Shaping an antibody against bacterial 8-oxo-dGTP diphosphatase

The surface this antibody Fv covers on bacterial 8-oxo-dGTP diphosphatase spans strands, loops and a stretch of helix, with charged side chains scattered among aromatic and aliphatic ones. All structures and binding outcomes described here come from prediction, and none has been measured.

Target sequence: MICRRGQYLLCKRPDGKRHGGLWEFPGGKLETGEDHFAAAKRELLEELSLKVTVCGDSLHSVADPQSPFIVDFVLTKVEGTPKLHEHQALLWVNADELSSLALAPSDKKFVQERKEVLKEIAERNMESEINE

Starting antibody: VH: QVQLQQSDAELVKPGASVKISCKASGYTFTKYFMHWVKQKPEQGLEWIGYILPSIDRTKYNEKFKGKATLTADKSSSTAYMQLNSLTSEDSAVYFCKMESYKYWGQGTTLTVSS VL: DIVMTQSQKFMSTSLGNRVSVTCKASQNINKFLAWFQQKPGQSPKTLIYSATSRFSGVPDRFTGSGSGTDFTLTINNVQSEDLAEYFCQQYYDPPWTFGGGTKLEIK

The two are predicted to dock like this:
Amino acid sequence: MICRRGQYLLCKRPDGKRHGGLWEFPGGKLETGEDHFAAAKRELLEELSLKVTVCGDSLHSVADPQSPFIVDFVLTKVEGTPKLHEHQALLWVNADELSSLALAPSDKKFVQERKEVLKEIAERNMESEINE
Amino acid sequence: QVQLQQSDAELVKPGASVKISCKASGYTFTKYFMHWVKQKPEQGLEWIGYILPSIDRTKYNEKFKGKATLTADKSSSTAYMQLNSLTSEDSAVYFCKMESYKYWGQGTTLTVSS
Amino acid sequence: DIVMTQSQKFMSTSLGNRVSVTCKASQNINKFLAWFQQKPGQSPKTLIYSATSRFSGVPDRFTGSGSGTDFTLTINNVQSEDLAEYFCQQYYDPPWTFGGGTKLEIK
């Protein structure tokens, strides 16, 4: 997850893929021997051309009933401007707007369950990020 | 079946305003971007902007800021584009389009004539 | 702004032939390219998205290829109903921009 100026970066899954056209937080699978920081660095560079500088602890974990994986939601700090490689679109969304998006199932569950945490994180990041 | 039904052709005088509608059916209107495109025979196709109705998020081509205003009525599943301060350069066919590339409306011809 | 160039403004072919319409981006747009067909007096219709993926209901004879800056729409076994203008569009970076179009005539 990426938060800048009180807004979260959401990415639209490409048409023709699982959950195509639904919005998700950017990320991906852990590879063998990776921790969250290593996976976030690799995935966000590959997907969005972003350099991860900080990776927080897991905020939430969701089992995806349509996948053998558990989804961990972690907050990251990044450098650079997001660029699309695989996702169909990107959008900066404030915390109040998240529930109105057509989210992927695990992301929808996360937003529903952690709404107040997401509002608090967004508030802390309104003035803390001077550069984008 | 996805359909985008646009309002009828307009004949208007310079300096007036017009509001073109695009009524969507066959899909969840609030889930998808609605784009607007201008077509002139010699100048081709130009992207005007989009709206995401679920959060009323708009984005405009810089060329059309101040010229076009995009709105949406979720209860009627209808997107609107208002064009202000009309000149002969605004005479064109205007399309609504679902997402960057999915479905197109039938087009609305605007003629600005004195 | 990303400039999309279709260098061939007119093309002529016969029924059953194969034709290729080209489109060049002024910078890398990855795969974020669509192809549209516009028949005379009609609105555009989507043929290809993501450079290579056929849109719903589009015949197999339409294929898209390329990535980065150079893209091709190939029409195999050209039919009489393929008389149209063909446009590319990038949707990588706003403003979204279109090619100038290629008019296909059938002898």
């Amino acid at each position: 997850m990426i938060c800048r100026r009180g807004q979260y970066l959401l990415c639209k899954r490409p048409d023709g893929k699982r959950h195509g056209g639904l919005w998700e937080f950017p990320g991906g699978k852990l590879e063998t021997g990776e921790d969250h920081f290593a996976a976030a660095k690799r995935e966000l560079l590959e997907e969005l051309s972003l350099k991860v500088t900080v990776c927080g602890d897991s905020l939430h974990s969701v089992a995806d009933p349509q996948s053998p994986f558990i989804v961990d939601f972690v907050l990251t700090k990044v450098e650079g401007t997001p660029k699309l490689h695989e996702h169909q679109a990107l959008l900066w969304v404030n915390a109040d707007e998240l529930s109105s998006l057509a989210l992927a199932p695990s992301d929808k569950k996360f937003v529903q369950e952690r709404k107040e945490v997401l509002k608090e994180i967004a508030e802390r990041n309104m003035e803390s990020e001077i550069n984008e | 079946q996805v359909q985008l039904q646009q309002s009828d052709a307009e004949l208007v005088k310079p300096g007036a305003s017009v509001k073109i509608s695009c009524k969507a059916s066959g899909y969840t209107f609030t889930k998808y971007f609605m784009h607007w495109v201008k077509q002139k025979p010699e100048q081709g196709l130009e992207w005007i902007g989009y709206i995401l109705p679920s959060i009323d998020r708009t984005k405009y081509n810089e060329k059309f800021k101040g010229k076009a205003t995009l709105t949406a009525d979720k209860s009627s599943s209808t997107a609107y584009m208002q064009l202000n301060s009309l000149t002969s350069e605004d005479s064109a066919v205007y399309f609504c389009k679902m997402e960057s590339y999915k479905y197109w409306g039938q087009g609305t011809t605007l003629t600005v004539s004195s | 702004d990303i400039v999309m160039t279709q260098s061939q403004k007119f093309m002529s072919t016969s029924l059953g032939n194969r034709v290729s319409v080209t489109c060049k981006a002024s910078q890398n747009i990855n795969k974020f390219l669509a192809w549209f067909q516009q028949k005379p007096g009609q609105s555009p219709k989507t043929l290809i998205y993501s450079a290579t993926s056929r849109f719903s209901g589009v015949p197999d004879r339409f294929t898209g290829s390329g990535s980065g800056t150079d893209f091709t729409l190939t029409i195999n076994n050209v039919q009489s109903e393929d008389l149209a203008e063909y446009f590319c569009q990038q949707y990588y970076d706003p403003p979204w921009t279109f090619g100038g179009g290629t008019k296909l005539e059938i002898k």

Antibody residues carry H: for the heavy chain or L: for the light chain, while target residues have no prefix. Numbering is sequential along each chain. Each variant is built on and compared with the reference, the best design so far, initially the starting antibody.

What does L:Asn30Leu/L:Lys31Tyr/L:Phe32Thr do in CDR-L1? The variant is predicted to bind far worse. In the reference, L:Asn30 hydrogen-bonds to His85 and the Leu84 backbone, L:Lys31 forms a salt bridge with Glu86, and L:Phe32 rests against Leu84, His85 and His87. The variant cannot be placed reliably on the target, and no single substitution can be blamed.

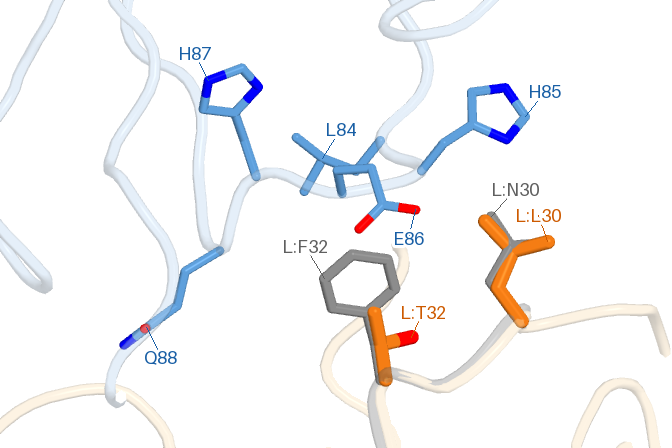
L:Asn30Leu/L:Phe32Thr is overlaid on the reference pose, with old side chains gray, new ones orange and target residues Leu84 through Gln88 blue. Only one of the repeated predictions is pictured each time, with dashes for its possible hydrogen bonds; some don't hold up in repeat predictions, and the text doesn't count them.

How does H:Arg57Gly fare in CDR-H2? It ranks far lower. The arginine forms a salt bridge with Glu97 in the helix and a hydrogen bond to the strand backbone at Trp92. Glycine has no side chain to reach either, which probably explains why the model finds no dependable binding mode.

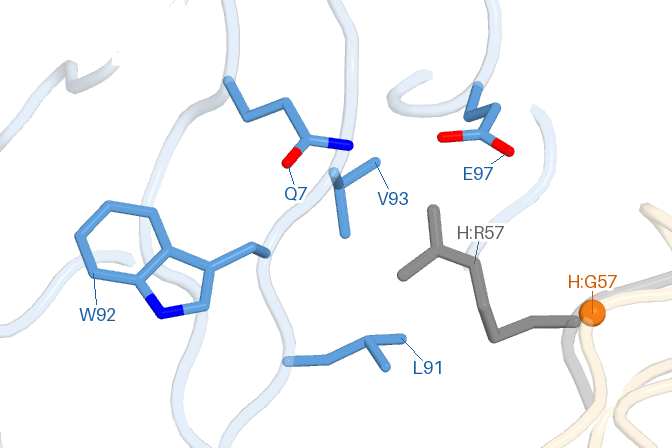
H:Arg57Gly is overlaid on the reference pose near Trp92 and Glu97.

What follows from H:Glu99Asp in CDR-H3? The ranking is about the same, so the reference stays. The shorter acid keeps the salt bridge to Lys12, suggesting that either length serves in this setting. Elsewhere, L:Asn30 loses its hydrogen bond to His85.

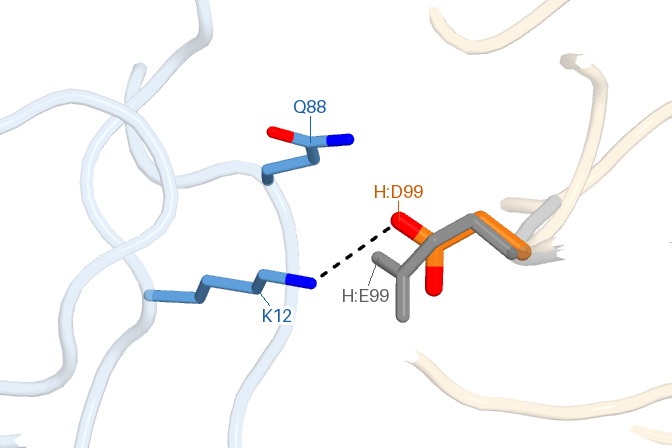
H:Glu99Asp appears with Lys12 and Gln88.

What happens with H:Tyr101Asn/L:Phe32Val/L:Pro94Glu? This is a better predicted binder and becomes the reference. In CDR-H3, H:Asn101 keeps the tyrosine's hydrogen bond to Gln88 but gives up its packing there and its bond to Asp15. L:Val32 still touches Leu84 and His85, though no longer His87, and neither residue at L:94 in CDR-L3 makes a lasting contact.

Elsewhere, the salt bridge from L:Lys31 to Glu86 disappears, while H:Lys31 gains a backbone hydrogen bond to Lys12, H:Tyr32 settles against Lys12, and H:Phe33 meets Ala89. Smaller side chains may let the heavy chain sit closer, but the gain belongs to the three substitutions together.

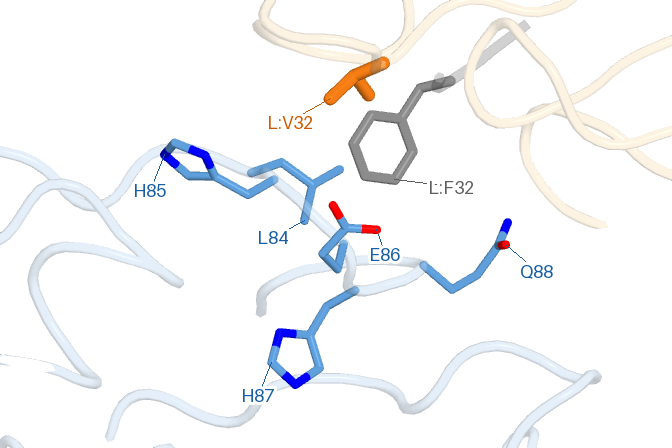
L:Phe32Val is shown beside Leu84, His85 and His87.

Where does H:Asn101Arg/L:Asn30Phe/L:Tyr92Arg land? The calculation strongly disfavors it. It replaces the asparagines that hydrogen-bond to Gln88, Leu84 and His85, along with a CDR-L3 tyrosine lying against Lys83. Added bulk and a positive charge near that lysine could both hurt, though the modelled complex is too uncertain to tell.

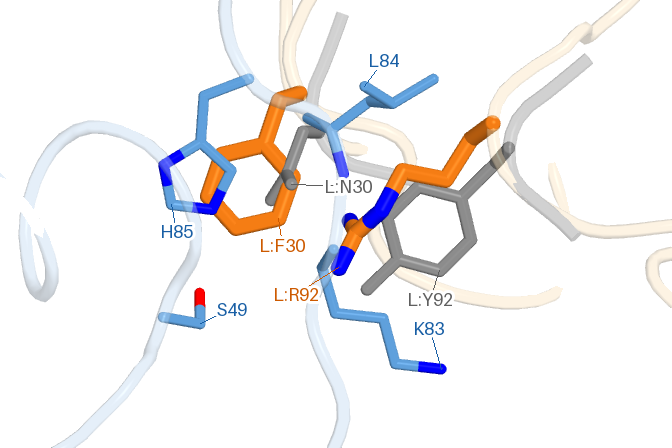
L:Asn30Phe/L:Tyr92Arg is drawn with Ser49, Lys83, Leu84 and His85.

How does H:Lys31Val/H:Arg57Phe/H:Lys102Gln compare? It is a much poorer predicted binder. In the reference, H:Lys31 contacts Lys12 and Ala102, H:Arg57 touches Leu91 as well as Trp92 and Glu97, and H:Lys102 in CDR-H3 pairs with Asp15. Neutral replacements cannot make the two salt bridges, a plausible reason why no convincing complex emerges.

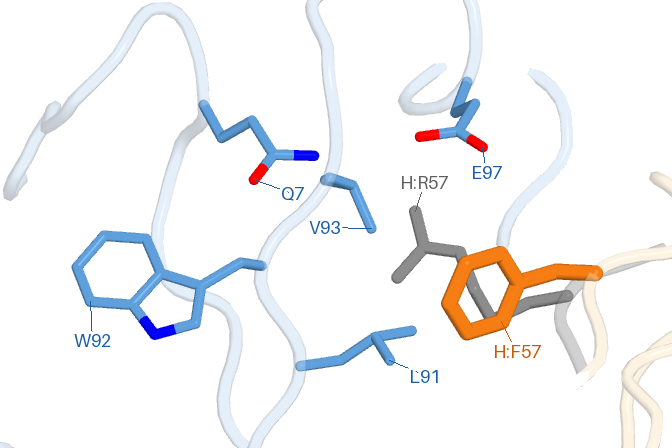
H:Arg57Phe is superimposed on the reference pose beside Leu91, Trp92 and Glu97.

What comes of H:Arg57Trp/H:Asn101Gln/L:Tyr92Ala? By the score it is far inferior. Tryptophan lacks the charge that pairs with Glu97, glutamine lengthens the amide side chain facing Gln88, and alanine removes the ring lying on Lys83. Any of these could matter, and the variant's position on the target remains unresolved.

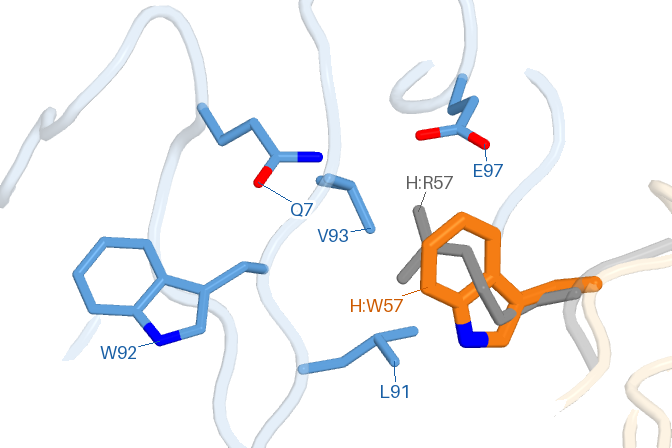
H:Arg57Trp is laid over the reference pose near Leu91, Trp92 and Glu97.

What is the effect of L:Asn30Asp alone? Predicted binding is far worse. The asparagine lies against His85 and hydrogen-bonds to it and to the Leu84 backbone, whereas the variant has no trustworthy placement. Aspartate is nearly the same shape but is charged and lacks the amide's donor group, so this site probably needs a neutral hydrogen-bond donor.

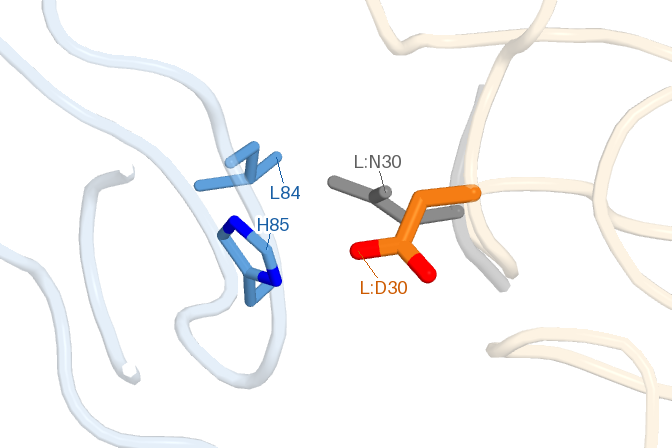
L:Asn30Asp is overlaid on the reference pose beside Leu84 and His85.

How does H:Ser54Gly/H:Arg57Tyr/H:Glu99Arg perform? It ranks far below the reference. H:Ser54 only grazes Ser100 and Leu101, but the other two positions supply salt bridges to Glu97 and Lys12. Losing both, and setting arginine opposite a lysine, is a likely cause, although there is no reliable structure to check.

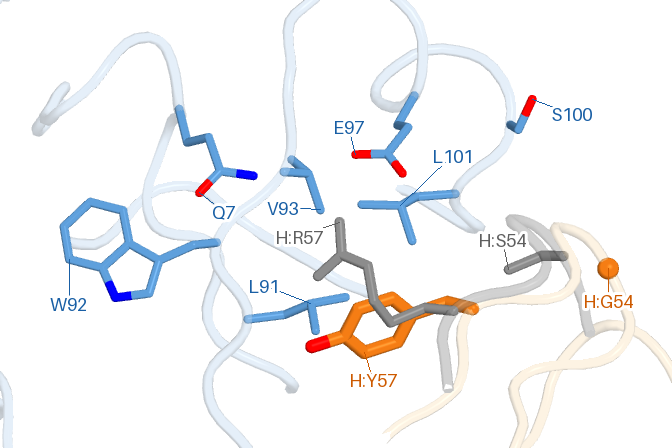
H:Ser54Gly/H:Arg57Tyr is placed on the reference pose near Trp92, Glu97, Ser100 and Leu101.

What does the charge reversal H:Lys31Asp do in CDR-H1? The calculation favors it, and it becomes the reference. Like the lysine, aspartate touches Ala102 and makes a backbone hydrogen bond to Lys12, so these contacts do not explain the gain. A negative charge may simply suit the neighborhood of Lys12 better.

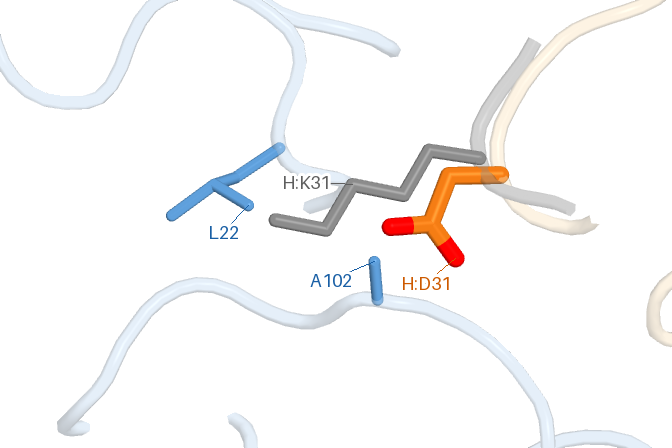
H:Lys31Asp appears with Leu22 and Ala102.

What about H:Asp56Gly/H:Glu99Asp/L:Tyr92Lys? This variant is predicted to bind much worse, and its placement is uncertain. In the reference, H:Asp56 in CDR-H2 has no stable target contact, H:Glu99 engages both Lys12 and Gln88, and L:Tyr92 lies against Lys83 and Leu84. Lysine near Lys83 or a looser CDR-H2 could be responsible. So could H:Glu99Asp, which made little difference earlier but now alters a residue that also bonds to Gln88.

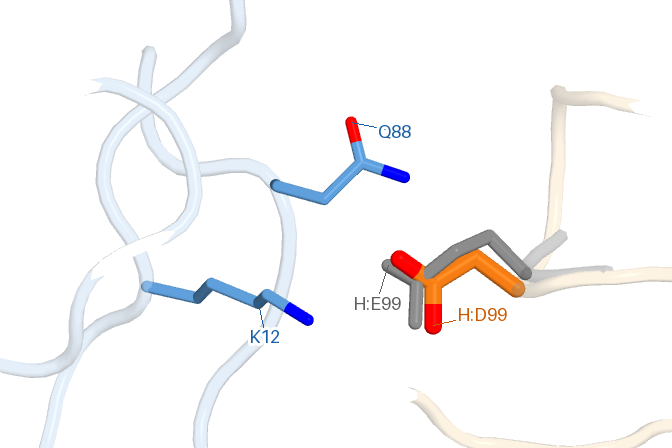
H:Glu99Asp is superimposed on the reference pose with Lys12 and Gln88.

How does L:Ser53Asn in CDR-L2 turn out? It ranks about level and is not kept. Neither side chain holds a contact with the target, which fits the outcome.

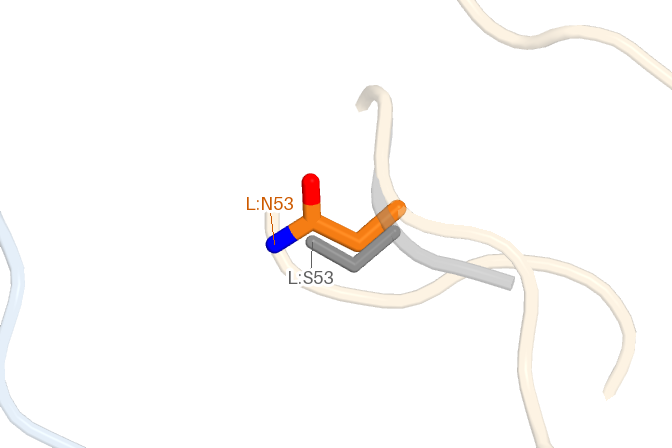
L:Ser53Asn is shown with no target residue close enough to draw.

What does H:Asp31Leu bring? It makes a poorer predicted binder. Leucine still touches Ala102, but the backbone hydrogen bond to Lys12 is lost, as is the bond from H:Glu99 to Gln88. Aspartate thus outranks both lysine and leucine here, consistent with a preference for a small acidic residue.

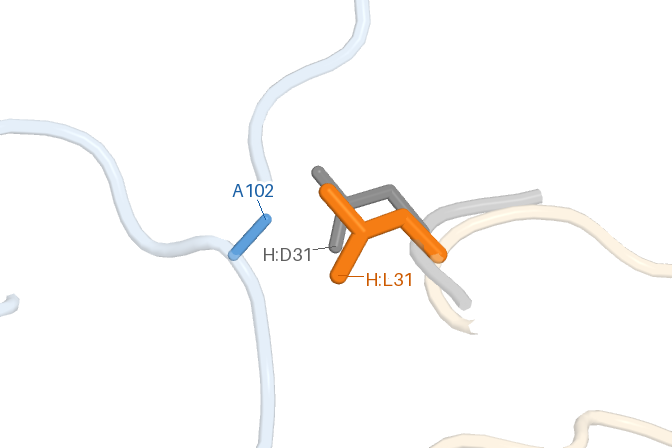
H:Asp31Leu is drawn beside Ala102.

Where does L:Thr52Ser rank? It is essentially tied with the reference, which stays in place. This CDR-L2 position makes no persistent target contact with or without threonine's methyl group.

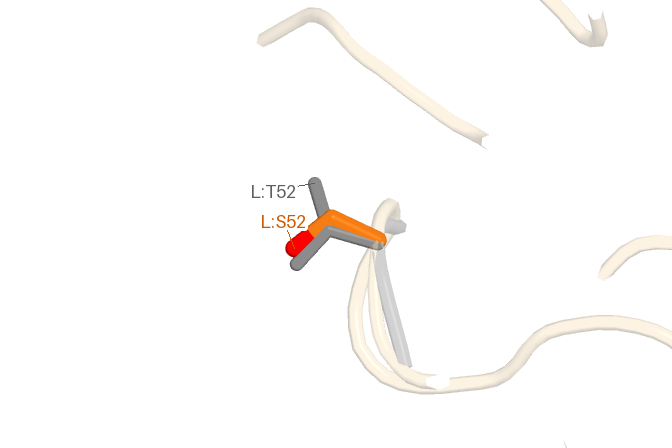
L:Thr52Ser appears with no target residue in drawing range.

What results from H:Thr30Gly/L:Thr52Ser/L:Trp96Leu? It is superior by the score and becomes the reference. None of these positions, in CDR-H1, CDR-L2 and CDR-L3 respectively, steadily touches the target before or after, so direct contacts offer no explanation. An effect on loop shape is possible. L:Thr52Ser alone changed little, which hints at the other two substitutions without separating them.

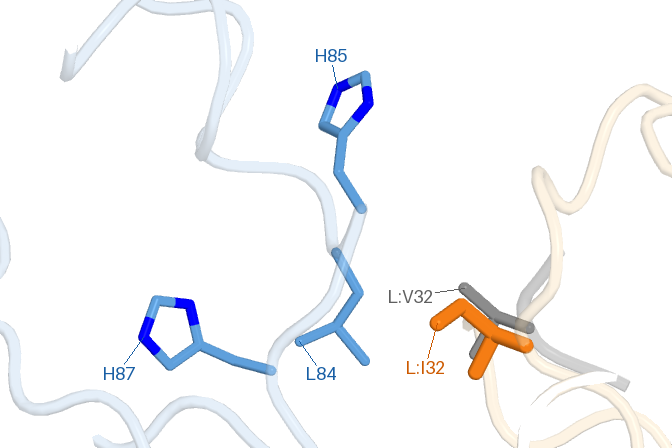
L:Val32Ile is shown beside Leu84, His85 and His87.



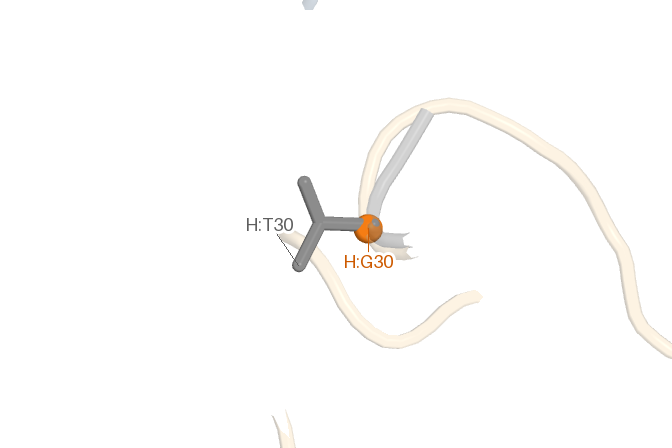
H:Thr30Gly is shown with no target residue near enough to draw.

How does H:Ser54Thr/H:Lys102Arg/L:Val32Ile, tried just before that variant, compare with the earlier H:Lys31Asp reference? It ranks far lower and is not kept. H:Thr54 gains a hydrogen bond to the Ser100 backbone, H:Arg102 keeps the salt bridge to Asp15, and L:Ile32 still meets Leu84 and His85. These contacts do not explain the drop, though all three side chains grow and crowding is conceivable.

The best design overall carries H:Thr30Gly/H:Lys31Asp/H:Tyr101Asn/L:Phe32Val/L:Thr52Ser/L:Pro94Glu/L:Trp96Leu. It is predicted to bind far better than the starting antibody, with a confidently modelled interface.

Final antibody: VH: QVQLQQSDAELVKPGASVKISCKASGYTFGDYFMHWVKQKPEQGLEWIGYILPSIDRTKYNEKFKGKATLTADKSSSTAYMQLNSLTSEDSAVYFCKMESNKYWGQGTTLTVSS VL: DIVMTQSQKFMSTSLGNRVSVTCKASQNINKVLAWFQQKPGQSPKTLIYSASSRFSGVPDRFTGSGSGTDFTLTINNVQSEDLAEYFCQQYYDEPLTFGGGTKLEIK

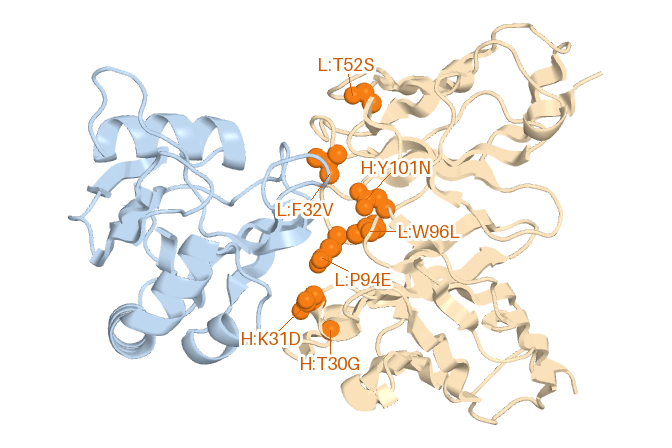
The whole final complex shows the target in pale blue, the antibody in pale orange and the substituted side chains as orange spheres.

The predictions favor a binder that answers this target's charges: arginine at H:57 for Glu97 and the Trp92 backbone, an acid at H:99 for Lys12, and lysine at H:102 for Asp15. They also favor aspartate at H:31 and a neutral amide at L:30 facing Leu84 and His85. In the best model, H:Glu99, H:Ser100 and H:Asn101 all hydrogen-bond to Gln88. Packing comes from H:Tyr32 on Lys12, H:Phe33 on Trp23 and Ala89, H:Ile55 along the helix, and L:Val32 and L:Tyr92 on the loop from Lys83 to His85.

Single substitutions give the clearest computed warnings: avoid removing the side chain at H:57, putting an acid at L:30 or placing leucine at H:31. The case for keeping H:Lys102 and L:Tyr92, and for compact residues at H:101 and L:32, is less certain because it rests on combined substitutions.